# Recognition of a Poly A Polymerase Head Domain by a Small Designed Protein

The target is the poly A polymerase head domain-containing protein from Pseudomonas.

Target sequence: MMPTTTSSCSSSSCSSLPEWKLPGHLQPLFDDALELVRWEFPGSHPVIGGGAIRDALLGRPIKDIDVFMRSIDHNELDSELTVKVKQPEFLVLYGRKDMHGAWDFLQNVQGFPVQLILADFMTPQELADSFDLNLSRATYDGYSLHVSAAFEEGVRDKAFRILRCESDLEERRSFKRVSRLQEKYPEYIHDETTLEQIRVH

Starting binder: SSALSADGDDNDAGGLLVLNIDDEEELEAALEKIASASPSIRRIMLRKAQSAKNLRSRNSQEVLAALQEYAEEEARRQ

Here is the predicted structure of the unmutated complex.
Amino acid sequence: MMPTTTSSCSSSSCSSLPEWKLPGHLQPLFDDALELVRWEFPGSHPVIGGGAIRDALLGRPIKDIDVFMRSIDHNELDSELTVKVKQPEFLVLYGRKDMHGAWDFLQNVQGFPVQLILADFMTPQELADSFDLNLSRATYDGYSLHVSAAFEEGVRDKAFRILRCESDLEERRSFKRVSRLQEKYPEYIHDETTLEQIRVH
Amino acid sequence: SSALSADGDDNDAGGLLVLNIDDEEELEAALEKIASASPSIRRIMLRKAQSAKNLRSRNSQEVLAALQEYAEEEARRQ
């Protein structure tokens, strides 16, 4: 019974880090979602980030897949996307400077809804670091899985932390999201100390 | 998740503005976003606003009008 911690395993290859891996049954789902965007917008560099990656890494059911596309990559979004996306019920905008719109694709990918988000970022790491919650700060671009230090610390500590908050509006939305996520992650606490350091009143 | 689902969730990016209710703080933030955006981003926002099923709130109407005004101004420059 003692599979010992012989760190070098020849049969189950132990290689170097990273310690995080996407579950093998979910990687094809994420690859298909990325390919949907690449096919609709050739030459784009889409990146999956946030909740779907968190839920996959932490073993919880995925609700939907958010795929981020750089605003610099192309503006064909207007014409092609209008044809292939759901008509939104209400107008919503992003108040933050670096996010510009979100659209729900008409077709699901393997039964999962896919949202396209237009944003200003250059790298998956930059995108991850722009998310408000520590446990949203992970990405997958079809080639590499990126997990931020803030994500890892939150998992170690079993804590949600708000790391970006630029207004009272954002604060209220981030608190609401943490409260809902604690239903899925009941062992996680909301560590509010980082928000206190960010928000000066 | 979607930008604004039936559950009222925003996505993990954060920073969504709710314009289907008449909150002045959300309106001011939306108008500031529009004023600071590039013309190409404003065209994207206008098209999305025009596609929405329900624009009956005062805030939605003011945002749509602002986007239309910028689009008309940009057309005059061309």

The structures and binding outcomes described here were all computed, not measured.

## 1. Leu17Val/Ala29Tyr/Met45Leu

The first mutant carried three changes to the starting binder. Leu17, in the binder's strand, paired its backbone with the target's Leu93 and packed against Leu93, Tyr94 and Gly95. Ala29, in helix 1, only grazed the target's Leu169, and Met45, in helix 2, lay against Leu93.

Following Leu17Val/Ala29Tyr/Met45Leu, predicted binding to the target was greatly reduced, and the starting binder remained the best design so far. The model did not settle on a reliable bound arrangement, so the new contacts cannot be read. One possible cause is the smaller hydrophobic side chain at position 17.

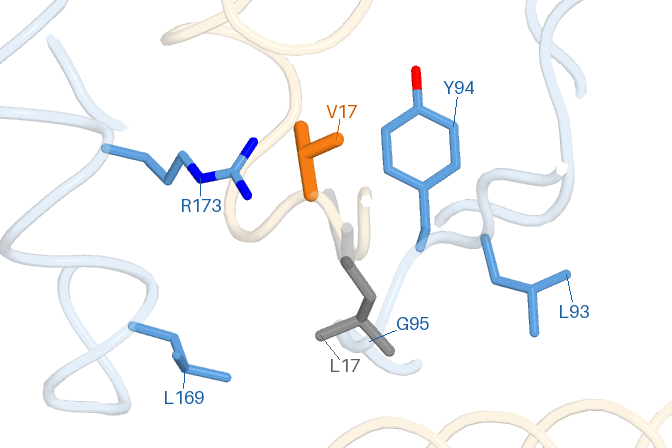
Leu17Val laid onto the earlier design's pose, near target residues Leu93, Tyr94 and Gly95; the old side chain is gray, the new one orange and the target's residues blue. Here and below, any dashes link polar atoms that lie close in one sampled model; the description keeps to bonds found in a majority of the models.

## 2. Lys33Val/Arg43His/Ser60Tyr

Lys33, in helix 1, used its side chain to hydrogen-bond to the backbone of the target's Tyr94, Arg96 and Met99. Arg43, in helix 2, lay at the edge of contact with Asp78, and Ser60, in helix 3, was similarly marginal beside Leu91.

Lys33Val/Arg43His/Ser60Tyr, applied to this binder, yielded a looser predicted binder of the target, and the changes were dropped. Val33 packed on Gly95, His43 had no lasting contact, and Tyr60 gained packing on Leu91. Elsewhere, binder residues Asn20, Ile34 and Met45 lost packing. The likeliest weakness is at position 33, where valine cannot replace lysine's side-chain hydrogen bonds.

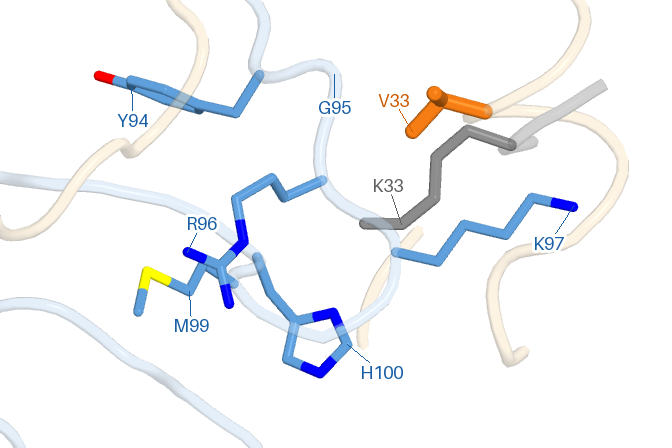
Lys33Val beside target residues Tyr94, Gly95, Arg96 and Met99.

## 3. Ala6Pro/Ser51Ala/Ser60Ala

Ala6, in the binder's N-terminal loop, had no steady contact with the target. Ser51, in helix 2, hydrogen-bonded to Gln87 through its backbone, while Ser60 touched Leu91 only slightly.

Looking at Ala6Pro/Ser51Ala/Ser60Ala, the predicted binding verdict was favorable, and all three changes were carried into the best design so far. Pro6 now packed on the target's Phe90. Ala51 kept its backbone hydrogen bond, and Ala60 remained marginal. Lys33 gained a hydrogen bond to His100, though Ile34 lost its packing on Leu93. The added hydrophobic contact at Phe90 may have helped, but the three changes were not separated.

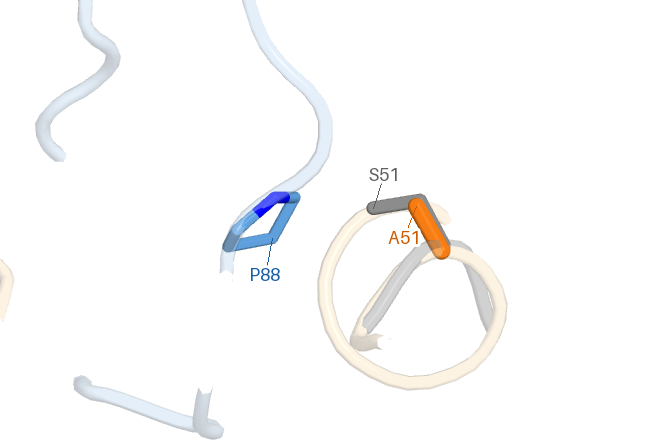
Ser51Ala, with target residue Pro88 drawn nearby.

## 4. Asp12Ser/Leu16Trp/Leu19Gly

Asp12, in a binder loop, sat at the margin of the target's Asp132 and Arg177. Leu16, in the strand, packed on Tyr94 and made a backbone hydrogen bond to Arg173. Leu19, just beyond it, paired backbones with Leu91 and packed on Leu91 and Leu93.

Following Asp12Ser/Leu16Trp/Leu19Gly, predicted binding was greatly reduced, so the best design so far stood. Ser12 gained contacts with Phe131 and Ser136, and Trp16 spread over Leu93, Tyr94, Gly95, Leu169 and Arg173. Gly19, however, kept only a faint touch on Phe90 and Leu91. The loss of leucine's hydrophobic side chain there probably outweighed the gains.

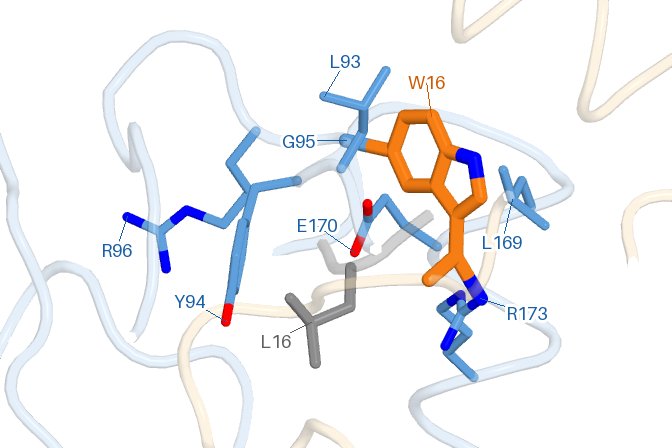
Leu16Trp among target residues Leu93, Tyr94, Gly95, Leu169 and Arg173.

## 5. Leu17Val/Glu26Ile/Arg43Leu

Here valine at position 17 met new partners. In the best design so far, Leu17 paired backbones with the target's Leu93 and packed on Tyr94 and Gly95. Glu26, in helix 1, packed on Leu169, and Arg43 lay close to Glu76 and Asp78 without firm contact.

Leu17Val/Glu26Ile/Arg43Leu, applied to this binder, yielded a much looser predicted binder of the target, and it was not kept. Val17 retained the backbone pairing but lost the packing, while Ile26 and Leu43 had no steady contact. Binder residues Asn11 and Ala13 gained packing on Tyr94, but Met45 lost Leu93. Reduced hydrophobic contact at position 17 is a plausible contributor.

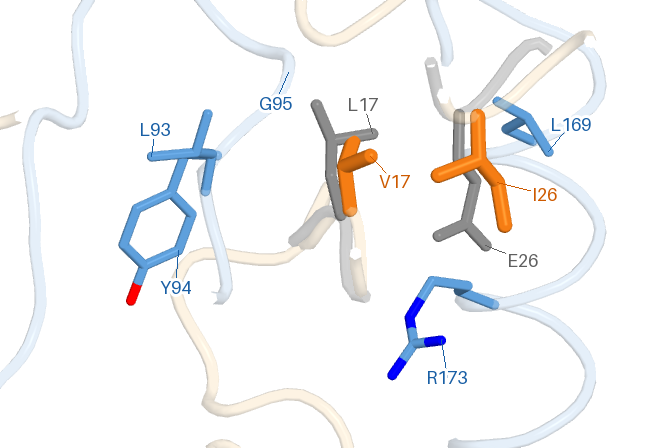
Leu17Val and Glu26Ile near target residues Leu93, Tyr94, Gly95 and Leu169.

## 6. Asp9Trp/Arg43Tyr/Lys48Ile

Asp9, in the N-terminal loop, formed a salt bridge with the target's Arg180. Arg43 again lay near Glu76 and Asp78. Lys48, in helix 2, packed on Trp103 and used its side chain to hydrogen-bond to the backbone of Val92 and Ala102.

Looking at Asp9Trp/Arg43Tyr/Lys48Ile, the predicted binding verdict was strongly unfavorable, leaving the best design so far unchanged. No dependable bound arrangement emerged from which to read contacts. Tryptophan carries no negative charge to pair with Arg180, which may be part of the reason.

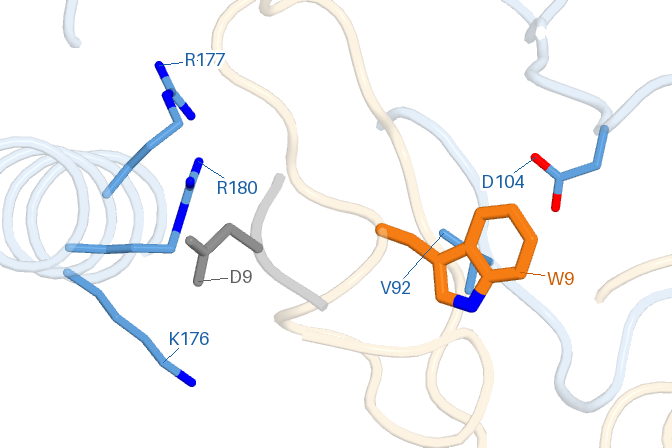
Asp9Trp laid onto the earlier design's pose, near target residues Val92, Lys176, Arg177 and Arg180.

## 7. Glu25Phe/Arg47His/Ala52Phe

Glu25, in helix 1, formed a salt bridge with the target's Arg172, although the like-charged Asp168 was close. Arg47, in helix 2, paired with Asp78, and Ala52, in the following loop, packed on Phe90.

Following Glu25Phe/Arg47His/Ala52Phe, predicted binding was greatly reduced, and the mutant was set aside. The binder shifted on the target. Phe52 packed on both Phe90 and Leu91, but Phe25 found no steady contact and His47 barely reached Asp78. The extra aromatic contact probably did not repay the loss of two salt bridges.

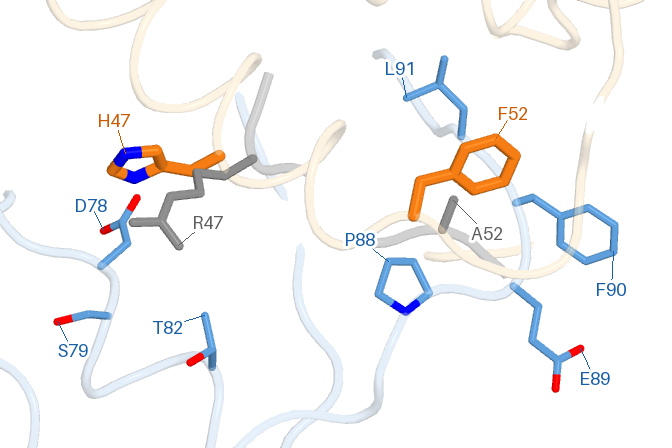
Ala52Phe and Arg47His near target residues Asp78, Pro88, Phe90 and Leu91.

## 8. Leu4Ile/Asp9Glu/Glu25Gln

Leu4, in the N-terminal loop, packed on the target's Ala102 and Trp103. Asp9 still paired with Arg180, and Glu25 with Arg172.

Leu4Ile/Asp9Glu/Glu25Gln, applied to this binder, yielded a looser predicted binder of the target, so none of the changes was retained. Ile4 packed on Val92 and Ala102, without Trp103. Glu9 preserved the salt bridge, whereas Gln25 made a hydrogen bond to Arg172 instead. Lys53 also lost its salt bridge with Glu89. Replacing a charged pairing at position 25 with a neutral one may have contributed.

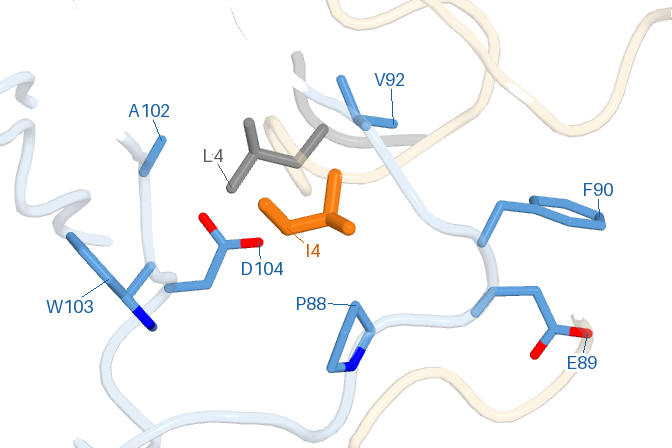
Leu4Ile near target residues Phe90, Val92, Ala102 and Trp103.

## 9. Glu25Ala/Lys53Asn/Leu55Phe

Glu25 was paired with the target's Arg172. Lys53, in the loop after helix 2, formed a salt bridge with Glu89, packed on Gln87 and Glu89, and paired backbones with Pro88. Nearby Leu55 packed on Leu91.

Looking at Glu25Ala/Lys53Asn/Leu55Phe, the predicted binding verdict was strongly unfavorable, and the best design so far held its place. Ala25 only grazed Leu169, Asn53 kept just the backbone pairing, and Phe55 had no steady contact. Met45 and Asn54 also lost packing. The loss of two salt bridges offers a likely, though partial, explanation.

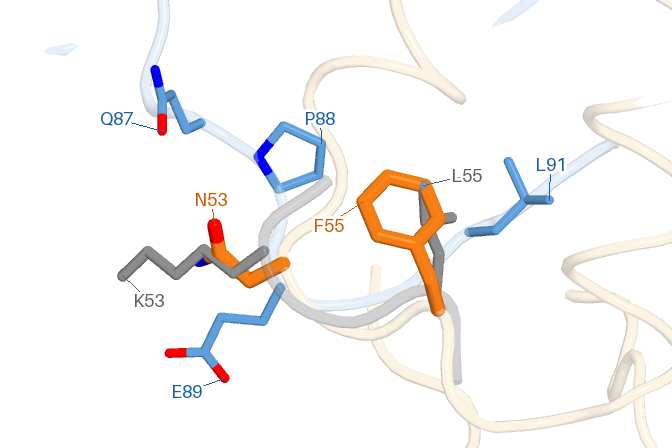
Lys53Asn and Leu55Phe near target residues Gln87, Pro88, Glu89 and Leu91.

## 10. Ser1Trp/Asp12Asn/Glu25Asp

Ser1, at the binder's N-terminus, had no steady contact. Asp12 lay at the fringe of the target's Asp132 and Arg177, and Glu25 formed its salt bridge with Arg172.

Following Ser1Trp/Asp12Asn/Glu25Asp, predicted binding to the target was reduced, and the changes were not adopted. Trp1 remained without contact, Asn12 packed on Tyr94, and Asp25 preserved the salt bridge. Val18 gained packing on Val92, as did Ile44 on His74. These contacts do not explain the poorer result.

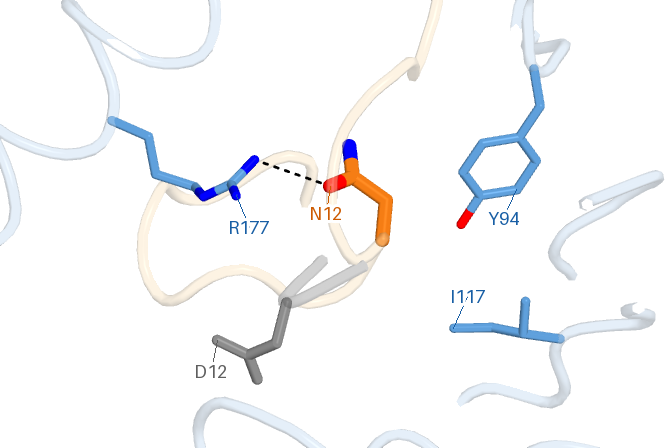
Asp12Asn, with the old binder laid onto the new pose, near target residues Tyr94, Ile117 and Arg177.

## 11. Leu4Trp/Ile44Met/Arg47His

Leu4 packed on the target's Ala102 and Trp103. Ile44, in helix 2, also packed on Trp103, and Arg47 formed a salt bridge with Asp78.

Leu4Trp/Ile44Met/Arg47His, applied to this binder, yielded a looser predicted binder of the target, and the earlier residues stayed. Trp4 moved to Glu89, Phe90 and Val92, while Met44 reached His100, Trp103 and Leu118. His47 still packed on Asp78 but without the salt bridge, and Asp9 lost its pairing with Arg180. Those lost charge pairings may have outweighed the broader packing.

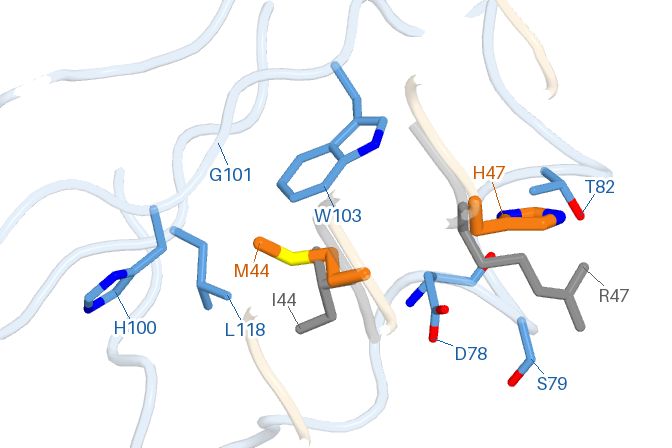
Ile44Met and Arg47His near target residues Asp78, His100, Trp103 and Leu118.

## 12. Gly14Arg/Gly15His/Val63Asn

Gly14, in the loop before the strand, came close to the target's Tyr94, Arg96, Asp132 and Arg177. Gly15 paired backbones with Gly95, and Val63, in helix 3, packed on Leu91.

Looking at Gly14Arg/Gly15His/Val63Asn, the predicted binding verdict was strongly unfavorable, and the mutant went no further. The model gave no trustworthy placement, so individual contacts are unknown. Adding a large, positively charged side chain near Arg96 and Arg177 is one likely problem.

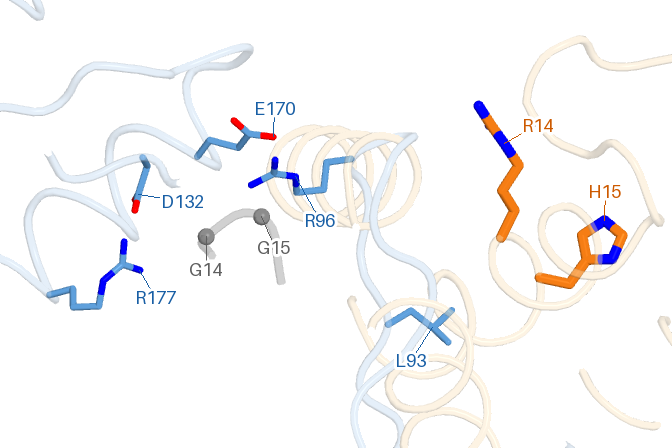
Gly14Arg and Gly15His laid onto the earlier design's pose, near target residues Leu93, Arg96, Asp132 and Arg177.

## 13. Leu4Tyr/Leu17Tyr/Glu25Pro

Leu4 packed on the target's Ala102 and Trp103. Leu17 paired backbones with Leu93 and packed on Tyr94 and Gly95, while Glu25 formed a salt bridge with Arg172.

Following Leu4Tyr/Leu17Tyr/Glu25Pro, predicted binding was greatly reduced, so the best design so far was unchanged. Tyr4 packed on Pro88, Val92 and Asp104. Tyr17 kept its predecessor's contacts and added Leu169, but Pro25 had no steady contact. Ala51 also lost its backbone hydrogen bond to Gln87. The uncharged proline's inability to pair with Arg172 may be one reason.

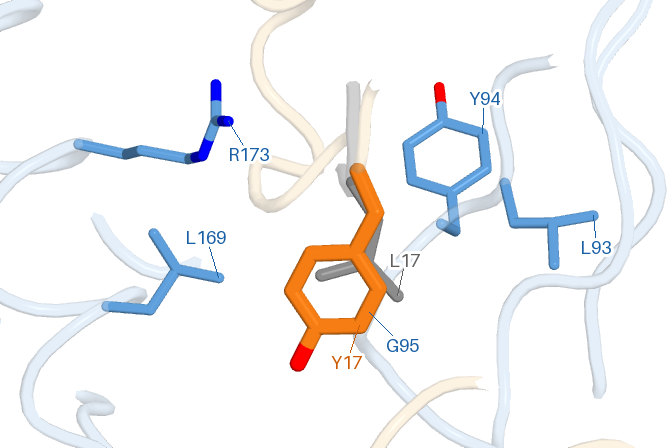
Leu17Tyr near target residues Leu93, Tyr94, Gly95 and Leu169.

## 14. Met45Thr/Lys48Leu/Glu74Asp

Met45 packed on the target's Leu93. Lys48 packed on Trp103 and made side-chain hydrogen bonds to the backbone of Val92 and Ala102. Glu74, in helix 3, had no steady contact.

Met45Thr/Lys48Leu/Glu74Asp, applied to this binder, yielded a tighter predicted binder of the target, and all three changes joined the best design so far. Thr45 still packed on Leu93, Leu48 packed on Pro88 and Trp103, and Asp74 remained out of contact. Asp9 gained a salt bridge with Lys63, although Lys33 lost its hydrogen bond to His100. Leu48's hydrophobic match to Pro88 and Trp103 may have helped, but no single change can be credited.

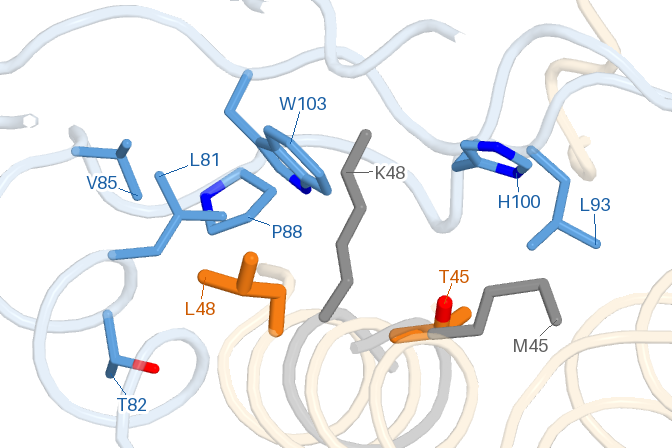
Lys48Leu and Met45Thr near target residues Pro88, Leu93, His100 and Trp103.

## 15. Asn20Gly/Arg56Lys/Ala66Val

Asn20, in the loop after the strand, packed on the target's Phe90. Arg56, in a loop, and Ala66, in helix 3, had no steady contact.

Looking at Asn20Gly/Arg56Lys/Ala66Val, the predicted binding verdict was strongly unfavorable, and these changes were discarded. No reliable bound arrangement was available for comparison. Glycine has no side chain to cover Phe90, a possible contributor.

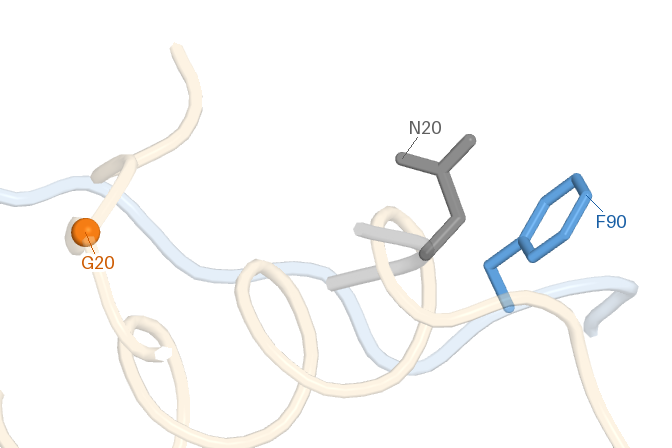
Asn20Gly laid onto the earlier design's pose, beside target residue Phe90.

## 16. Ser1Gly/Glu24Pro/Ala37Ser

Ser1, at the N-terminus, Glu24, in helix 1, and Ala37, in the loop between helices 1 and 2, all lacked steady contact with the target.

Following Ser1Gly/Glu24Pro/Ala37Ser, predicted binding was greatly reduced, and the best design so far was retained. The model again offered no dependable contacts. The earlier contacts do not explain the loss, since none of these residues touched the target.

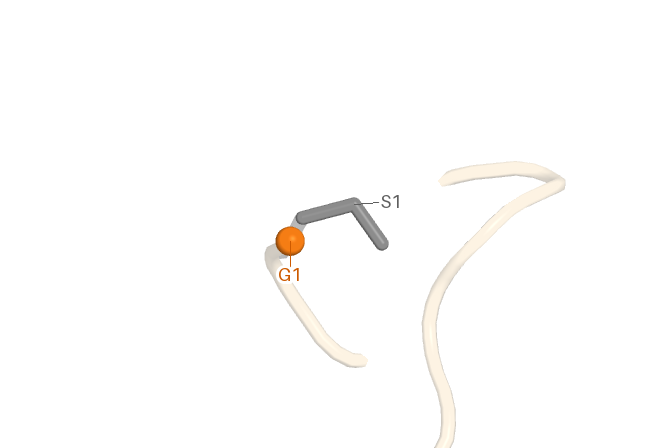
Ser1Gly, with no target residue close enough to be drawn.

## The final design and what this target wants from a binder

The best design overall was the mutant from section 14, combining Ala6Pro/Ser51Ala/Ser60Ala with Met45Thr/Lys48Leu/Glu74Asp. It was predicted to bind far better than the starting binder.

Final binder: SSALSPDGDDNDAGGLLVLNIDDEEELEAALEKIASASPSIRRITLRLAQAAKNLRSRNAQEVLAALQEYAEEDARRQ

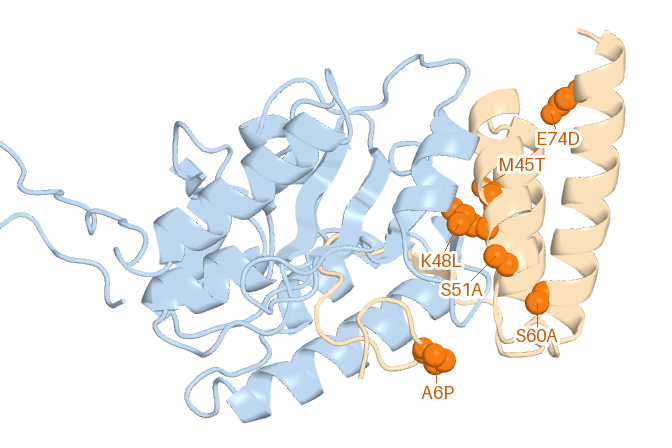
The whole final complex, with the target pale blue, the binder pale orange and the side chains that differ from the start shown as orange spheres.

The predictions favor a strand whose backbone pairs with the target's Leu91, Leu93 and Gly95, with hydrophobic side chains beside it. Leucine is the safest choice at position 17: valine and tyrosine both accompanied large predicted losses, though always alongside other changes. Leu19 and Leu55 also merit keeping, as their replacements lost packing on Leu91.

Around Phe90, Pro6, Asn20 and Ala52 supply useful contact. At position 48, leucine suits Pro88 and Trp103; isoleucine fared badly, but only in a group that also removed Asp9.

Charge matters at the edges. Acidic residues at positions 9 and 12 face Arg177 and Arg180, and Arg47 pairs with Asp78. Lys33 is worth keeping for its side-chain hydrogen bonds to the target's backbone. Glu25 is the best-supported choice at its position, since five replacements all accompanied weaker predicted binding, but even aspartate, which kept the salt bridge, did not help.

The predictions advise against bulk or added positive charge at Gly14 and Gly15, and against counting contacts alone: broader packing at positions 16, 17 and 44 came with poorer results. Residues that do not touch the target also need care, as section 16 showed. Because the changes were tested in groups, these remain preferences rather than proven rules.